# An antibody Fv against a RelE/ParE family toxin

## The target and its site

Our target was a RelE/ParE family toxin from a type II toxin-antitoxin system of Salinibacter ruber.

Target sequence: MNWTVRFYEDQEWQPAKEFLIEELTNAERSRFVQRMKYLQKKGLQLVAERPDILKKVEGESNLFRLSMTKSQNNPRFLLCAQTGETLIVLHGFKEKSRSDYEGAIEVAAHRRDKLQNP

The binder was an antibody Fv, beginning as: VH: EVQLVESGGGLVQPGGSLRLSCAASGFTFSSYQMHWVRQAPGKGLEWVGWIKTSLGSSDYADSVKGRFTISADTSKNTAYLQMNSLRAEDTAVYYCARLVSAGNYWGQGTLVTVSS VL: DIQMTQSPSSLSASVGDRVTITCRASQDIVNILAWYQQKPGKAPKLLIYSASNLASGVPSRFSGSGSGTDFTLTISSLQPEDFATYYCQQALYSPYTFGQGTKVEIK

The two are predicted to dock like this:
Amino acid sequence: MNWTVRFYEDQEWQPAKEFLIEELTNAERSRFVQRMKYLQKKGLQLVAERPDILKKVEGESNLFRLSMTKSQNNPRFLLCAQTGETLIVLHGFKEKSRSDYEGAIEVAAHRRDKLQNP
Amino acid sequence: EVQLVESGGGLVQPGGSLRLSCAASGFTFSSYQMHWVRQAPGKGLEWVGWIKTSLGSSDYADSVKGRFTISADTSKNTAYLQMNSLRAEDTAVYYCARLVSAGNYWGQGTLVTVSS
Amino acid sequence: DIQMTQSPSSLSASVGDRVTITCRASQDIVNILAWYQQKPGKAPKLLIYSASNLASGVPSRFSGSGSGTDFTLTISSLQPEDFATYYCQQALYSPYTFGQGTKVEIK
């Protein structure tokens, strides 16, 4: 049983992928790869089994936060689910404050909504 | 209308130095990494290095680390490749590029020949 | 550093043939892989990004597949203008390494 994990795309623009490759370190990218293996194997079951890795965002429907080991940039990713066992990585951000997280939720929710109502 | 134009290539002796320029237009220069990629005659593509133009941070291939330096002048929308201690194996066409998926753009290339 | 290994190094094929080129990464790069076409005397041109996404303006006879370490570029019906060298590149880990290239010759 494998989930498909894809990056959000707007006319060939893939903002979460660009964040990963332009803003993070190789060590943080390697941790992202490790997290992708968990997501591909377990998908949304991780919310129940490994809440340290994947949590539902409070107050939002179909929005999830992927946590990484604490690091210099403290990266986080926000995802949504689609039919066919698919997760979309909507947004990546550096979490240095609560306002960073709240701003990231707004961006990710907007992108989620665009996928559901194109 | 995105354009990348390399300049500064030429003939140089081993041990010499040369500075390449990459003039960029048609996009927000400070928002992107700029890359240098080279291709020796008859050979494949070799990534040389990148610079994050807003911060000045950079990384290099091992083959050029310590000899090449990438810099950027955001006021001129220009990236530079300073090449020192040049060797015959550095002979190549040098491309500058923006390598993100959306807006993947390359210059025309500039030839650097390192020969006695 | 991530080693990218392409196969074959070269091939000859007739117009209309299906051509398959493979690329293997030395470690998991998810799907952060690009395919480029390069014609003599020209800069490379992006064909495929994120392993399977067709770049704008690229003919639909080109397709990409794969994830993790094993990737494939397919040309479904080779055309005369597809004579070129093809490169894969991983774009996840710096240094962003290229494969050695595959030269496609058309008879």

The site was largely helical, running from Lys17 to Lys37 and mixing charged side chains with hydrophobic ones such as Leu20, Ile21, Val33 and Met36. It also took in Phe7 on a strand and a loop carrying Glu9, Glu12, Trp13 and Gln14.

I'll mark the binder's heavy and light chains with H: and L:, so a residue without a prefix is the target's. Numbering is sequential along each chain. Every structure and every effect on binding you'll hear about was computed, and none was measured. Each mutant was built from, and compared with, the best design so far, which I'll call the working design.

## CDR-L1 and CDR-L3 on the helical face

Let's begin with L:p.Ile32Ser, in CDR-L1. The isoleucine lay against Phe7, Lys17 and Ile21. This mutant's predicted binding was weaker than the working design's. Serine only grazed Lys17, and although hydrogen bonds rearranged elsewhere, a small polar side chain probably could not replace the hydrophobic cover over Phe7 and Ile21.

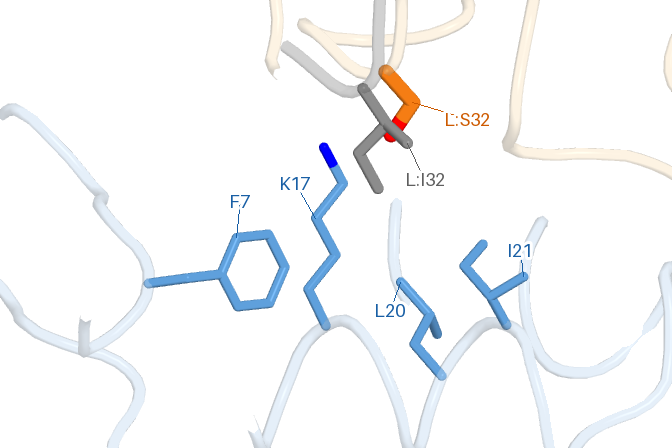
L:p.Ile32Ser beside Phe7, Lys17, Leu20 and Ile21, with the old side chain gray, the new one orange and target residues blue. In every panel, a dashed line is a polar contact in that particular model; the text goes by what most predictions agree on, which may be fewer bonds.

In CDR-L3, L:p.Leu92Phe replaced a leucine that touched Leu20 and Arg29 and hydrogen-bonded to Arg29 through its backbone. The computed effect on binding was a large reduction. Phenylalanine kept those contacts and added Val33, but L:Val30 lost Val33, L:Ile32 lost Phe7, and H:Ala102 lost Trp13. The bulkier ring may have made room for itself at the expense of the wider fit.

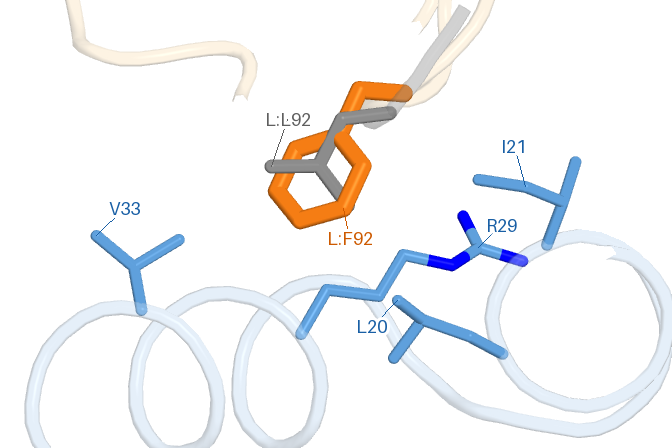
L:p.Leu92Phe with Leu20, Ile21, Arg29 and Val33.

Next door, L:p.Tyr93Asn changed a tyrosine that rested across Asn26, Arg29 and Ser30. With this mutation, modelled binding went down sharply. The antibody could no longer be placed reliably, so I have no new contacts to describe. Presumably asparagine was a poor substitute for the ring's broad surface.

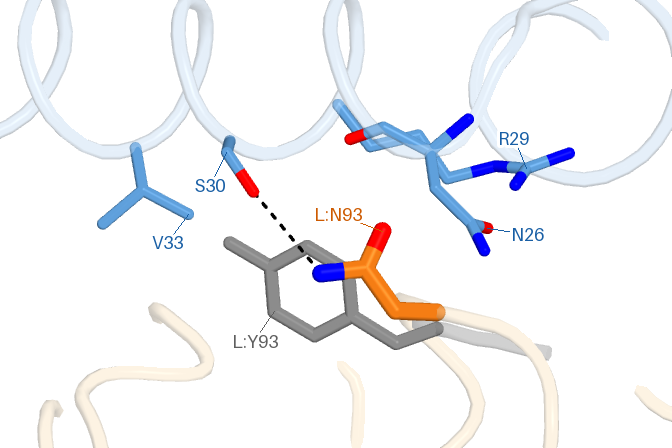
L:p.Tyr93Asn with Asn26, Arg29, Ser30 and Val33.

## CDR-H1 beside Glu22

Over on the heavy chain, H:p.Gln33Ala shortened a glutamine that leaned on Glu22. The prediction put this mutant about level with the working design. Alanine hardly reached Glu22, while H:Trp50 now made contact with it, so one contact may have offset the other.

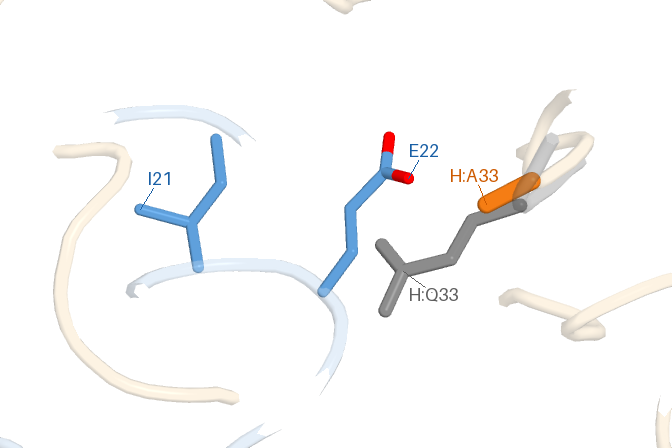
H:p.Gln33Ala next to Ile21 and Glu22.

## The light chain around Ile21 and Arg29

L:p.Leu92Glu put a charge where leucine had met Leu20 and Arg29. Here the predicted binding was far weaker than the working design's, and no dependable arrangement of the complex emerged. You might have expected a salt bridge to Arg29, but the cost of burying a carboxylate beside Leu20 plausibly outweighed any attraction.

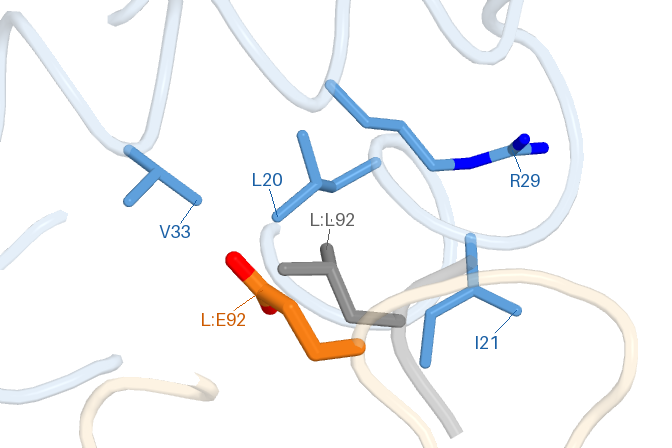
L:p.Leu92Glu among Leu20, Ile21, Arg29 and Val33.

L:p.Ile32Leu exchanged the isoleucine on Phe7, Lys17 and Ile21 for its isomer. Judged against the working design, the modelled effect was a reduction in binding. Leucine held on to Lys17 alone, though L:Tyr96 gained a hydrogen bond to Arg29. Hydrophobicity was apparently not enough, and reaching Phe7 and Ile21 seemed to depend on where the side chain branched.

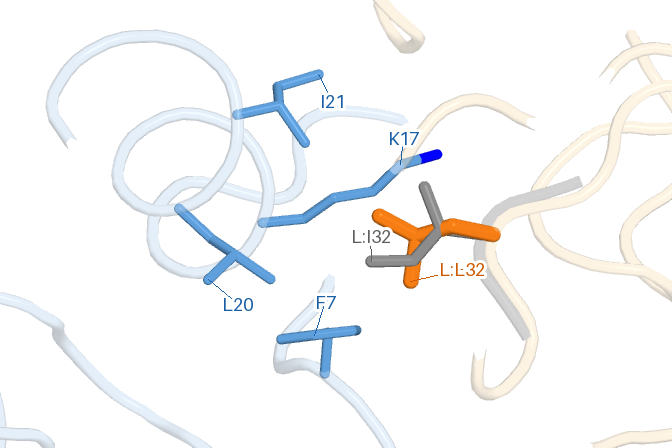
L:p.Ile32Leu with Phe7, Lys17, Leu20 and Ile21.

L:p.Leu92Val took a carbon from the side chain lying against Leu20 and Arg29. Once it was applied, predicted binding fell steeply, and the antibody's placement became uncertain. Valine, shorter and branched nearer the backbone, probably fell short of Leu20. With phenylalanine and glutamate, this suggested a position sensitive to both shape and polarity.

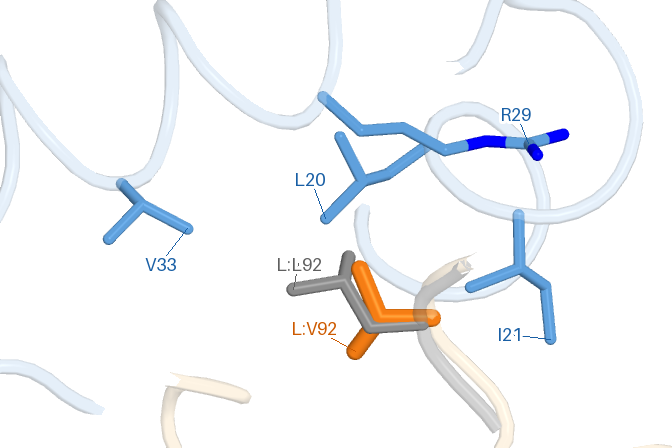
L:p.Leu92Val laid onto the earlier design's pose, with Leu20, Ile21, Arg29 and Val33.

L:p.Tyr93Glu swapped the ring on Asn26, Arg29 and Ser30 for an acid. The calculation marked this binder as likely looser than the working design. It adopted a different pose, with the new glutamate against Glu85, outside the original site. As with asparagine, I'd infer that losing the tyrosine removed a support for the original orientation.

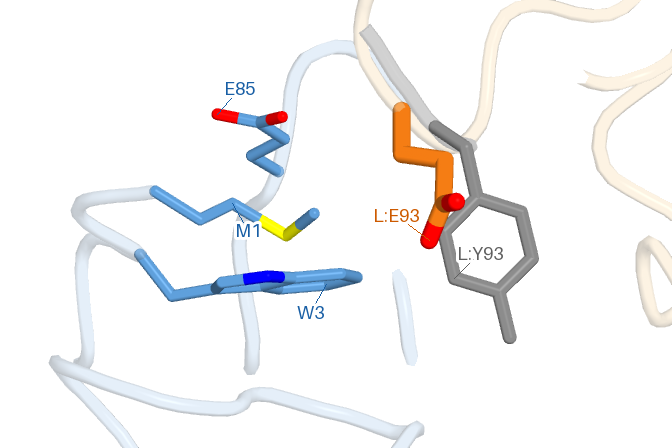
L:p.Tyr93Glu with the old binder laid onto the new pose, near Met1, Trp3 and Glu85.

## The heavy chain facing Glu22

H:p.Gln33Gly removed altogether the side chain that touched Glu22. This mutant's predicted binding was stronger, and it became the working design. Glycine scarcely met Glu22, and H:Trp50 settled against that residue. But remember that alanine brought in the same tryptophan contact without a gain, so the contacts did not explain the difference. Glycine's extra room or backbone freedom may have mattered.

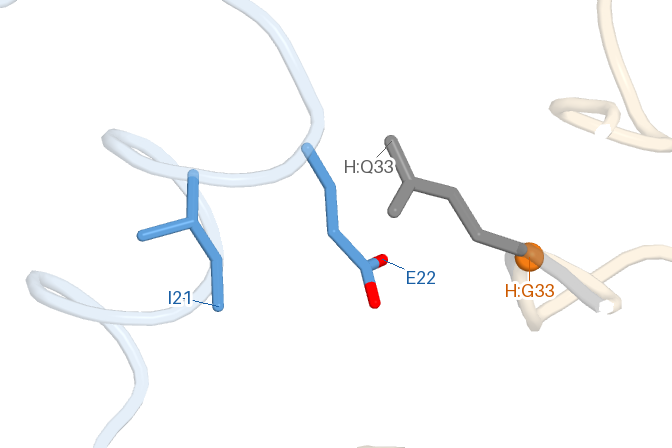
H:p.Gln33Gly next to Ile21 and Glu22.

## Around the target's strand and loop

With H:Gly33 carried forward, L:p.Tyr49Ser altered a framework tyrosine that hydrogen-bonded to Glu9 and lay along Glu9, Glu12 and Gln14. The computed effect was a loss of binding strength. Serine made no lasting contact with the target. It still had a hydroxyl, but presumably lacked the reach to deliver it to Glu9. Notice that a framework residue can be part of the binding surface.

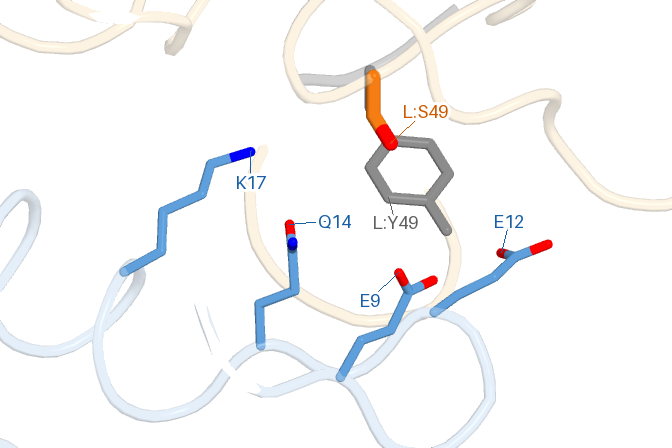
L:p.Tyr49Ser with Glu9, Glu12, Gln14 and Lys17.

In CDR-L2, L:p.Leu54Gly stripped away a leucine that only brushed Glu12. With this change, predicted binding stayed flat. Glycine was just as marginal a neighbour of Glu12, which suggested that the leucine side chain had contributed little. The mutation was not kept.

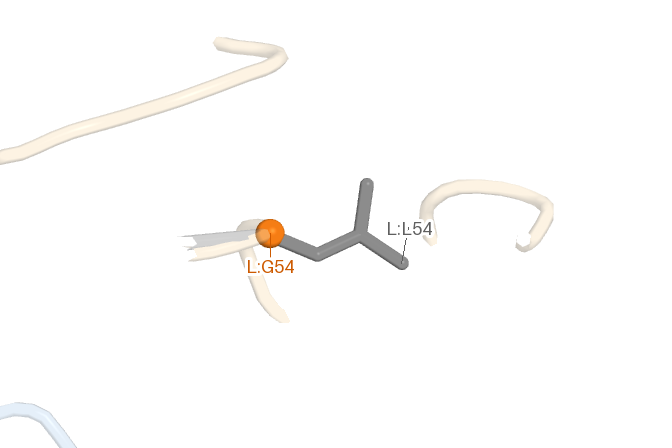
L:p.Leu54Gly, with no target residue close enough to be drawn.

H:p.Ala102Leu enlarged a CDR-H3 residue that sat against Trp13. The mutant came out of the calculation likely on par with the working design. Leucine still touched Trp13, while H:Lys52 gained packing against Glu22 and H:Ser101 against Glu18. Those added contacts brought no evident benefit, and the alanine stayed.

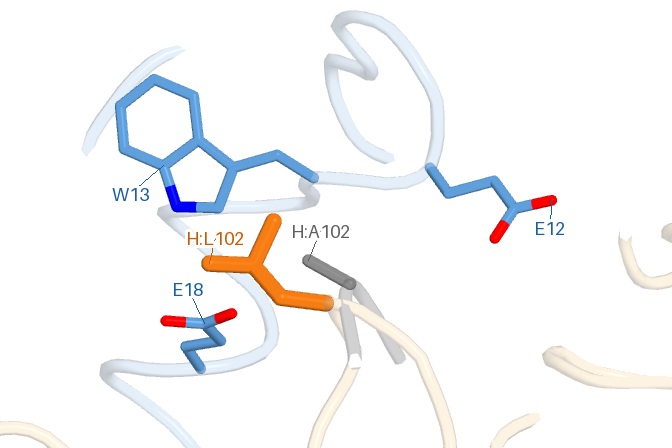
H:p.Ala102Leu with Glu12, Trp13 and Glu18.

## CDR-L1 and CDR-H1

L:p.Asn31Gly removed an asparagine in glancing contact with Phe7. This mutant's modelled binding was comparable to the working design's, and it was not carried forward. Glycine had no consistent contact with the target. Unlike its neighbour L:Ile32, the asparagine seemed to offer little that could be lost.

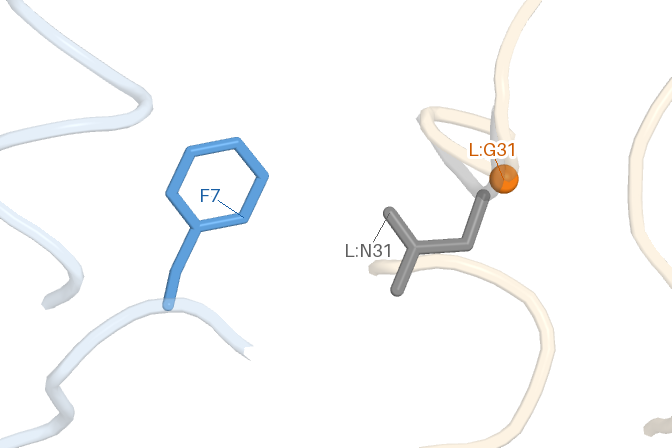
L:p.Asn31Gly near Phe7.

H:p.Ser31Asp added a negative charge at a serine with no regular partner on the target. The predicted effect on binding was neutral. Aspartate found no partner either, probably because it lay too far away, and the working design stood unchanged.

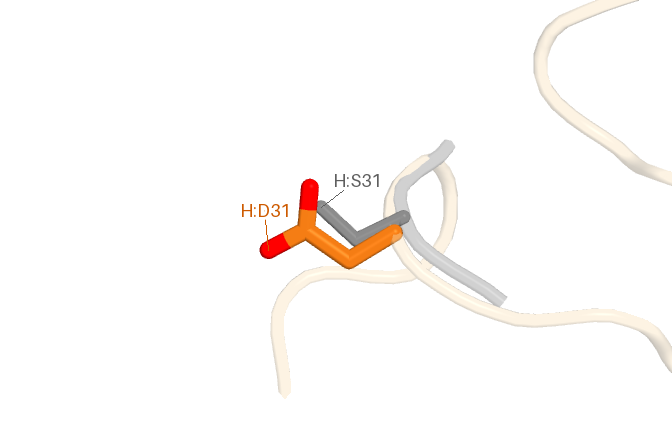
H:p.Ser31Asp, with no target residue within drawing range.

## CDR-H3 and CDR-L1 around Ile21

H:p.Val100Phe put an aromatic ring in CDR-H3, where valine had touched Glu18 and Glu22. With this mutation, predicted binding went up, and it joined H:Gly33 in the working design. The phenylalanine rested on Ile21 instead. A likely reason was better matched chemistry, since a nonpolar side chain that had sat against acids now reached a hydrophobic partner.

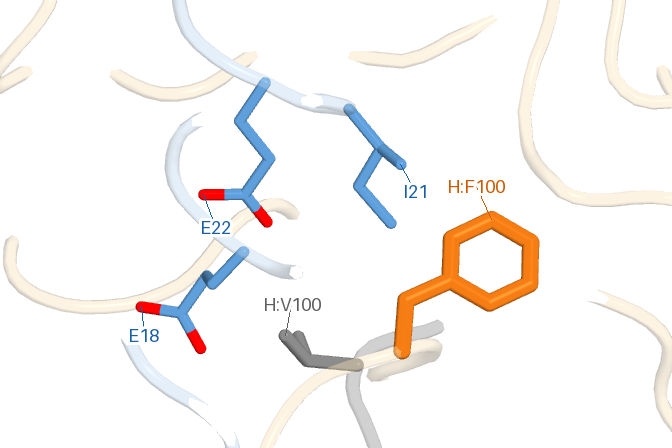
H:p.Val100Phe with Glu18, Ile21 and Glu22.

Beside it, H:p.Leu99Phe replaced a leucine that had no persistent contact with the target. The prediction was for a looser binder than the working design. The ring only skimmed Glu22, and the contacts gave no clear explanation. The extra bulk may have disturbed the loop while earning almost no packing in return.

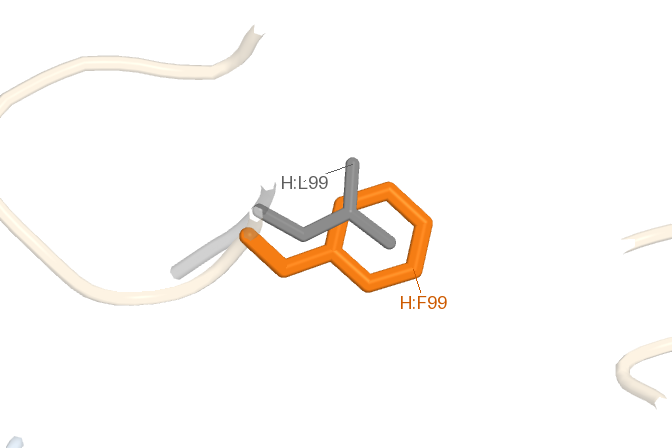
H:p.Leu99Phe, with no target residue near enough to show.

L:p.Ile32Asp placed an acid where isoleucine met Phe7, Lys17 and Ile21. This mutant's computed binding was far weaker than the working design's, and the complex could not be modelled with confidence. Despite the nearby lysine, aspartate probably gave up the fit that serine and leucine had also lost, and added a charge beside hydrophobic residues.

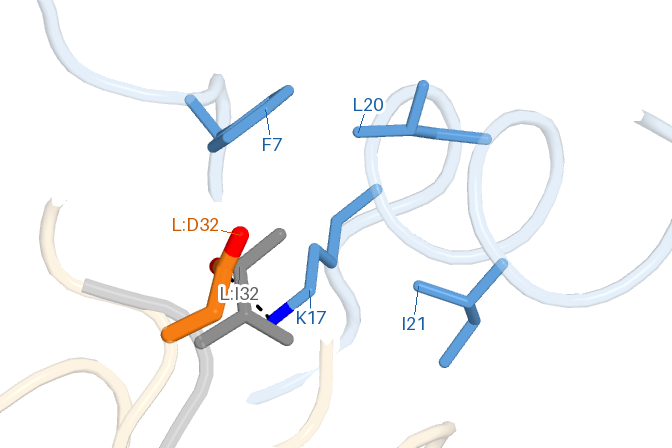
L:p.Ile32Asp with Phe7, Lys17, Leu20 and Ile21.

## The interface as a whole

The best design overall carried H:p.Gln33Gly and H:p.Val100Phe. It was predicted to bind far better than the starting antibody, and its interface was modelled with confidence.

Final sequence: VH: EVQLVESGGGLVQPGGSLRLSCAASGFTFSSYGMHWVRQAPGKGLEWVGWIKTSLGSSDYADSVKGRFTISADTSKNTAYLQMNSLRAEDTAVYYCARLFSAGNYWGQGTLVTVSS VL: DIQMTQSPSSLSASVGDRVTITCRASQDIVNILAWYQQKPGKAPKLLIYSASNLASGVPSRFSGSGSGTDFTLTISSLQPEDFATYYCQQALYSPYTFGQGTKVEIK

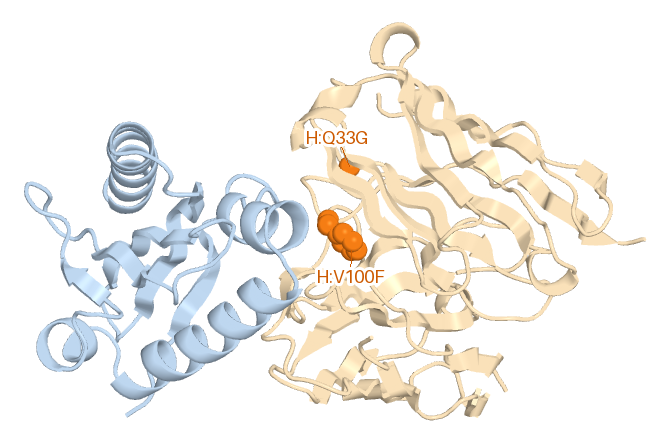
The whole final complex, with the target pale blue, the binder pale orange and the side chains that differ from the start as orange spheres.

So what did this target want from a binder? The predictions favored closely fitted light-chain packing: isoleucine at L:32 against Phe7, Lys17 and Ile21, leucine at L:92 against Leu20 and Arg29, and tyrosine at L:93 across Asn26, Arg29 and Ser30. At the target's loop they favored tyrosine at L:49, long enough to lie against Glu12 and hydrogen-bond to Glu9.

On the heavy chain, they favored glycine at H:33, with H:Trp50 against Glu22, and phenylalanine at H:100, reaching Ile21. Polar contacts surrounded this packing, including a salt bridge from H:Lys52 to Glu22 and hydrogen bonds from L:Ser50 to Gln14 and Lys17, although no mutant tested them. The substitutions tried at L:31, L:54, H:31 and H:102 made little predicted difference.

The predictions argued against trading the fitted light-chain residues for acids, even with Lys17 or Arg29 nearby, or for small polar side chains. They also disfavored extra bulk at L:92 and H:99, and even conservative hydrophobic swaps at L:32 and L:92, where a side chain appeared to need a particular shape as well as nonpolar character.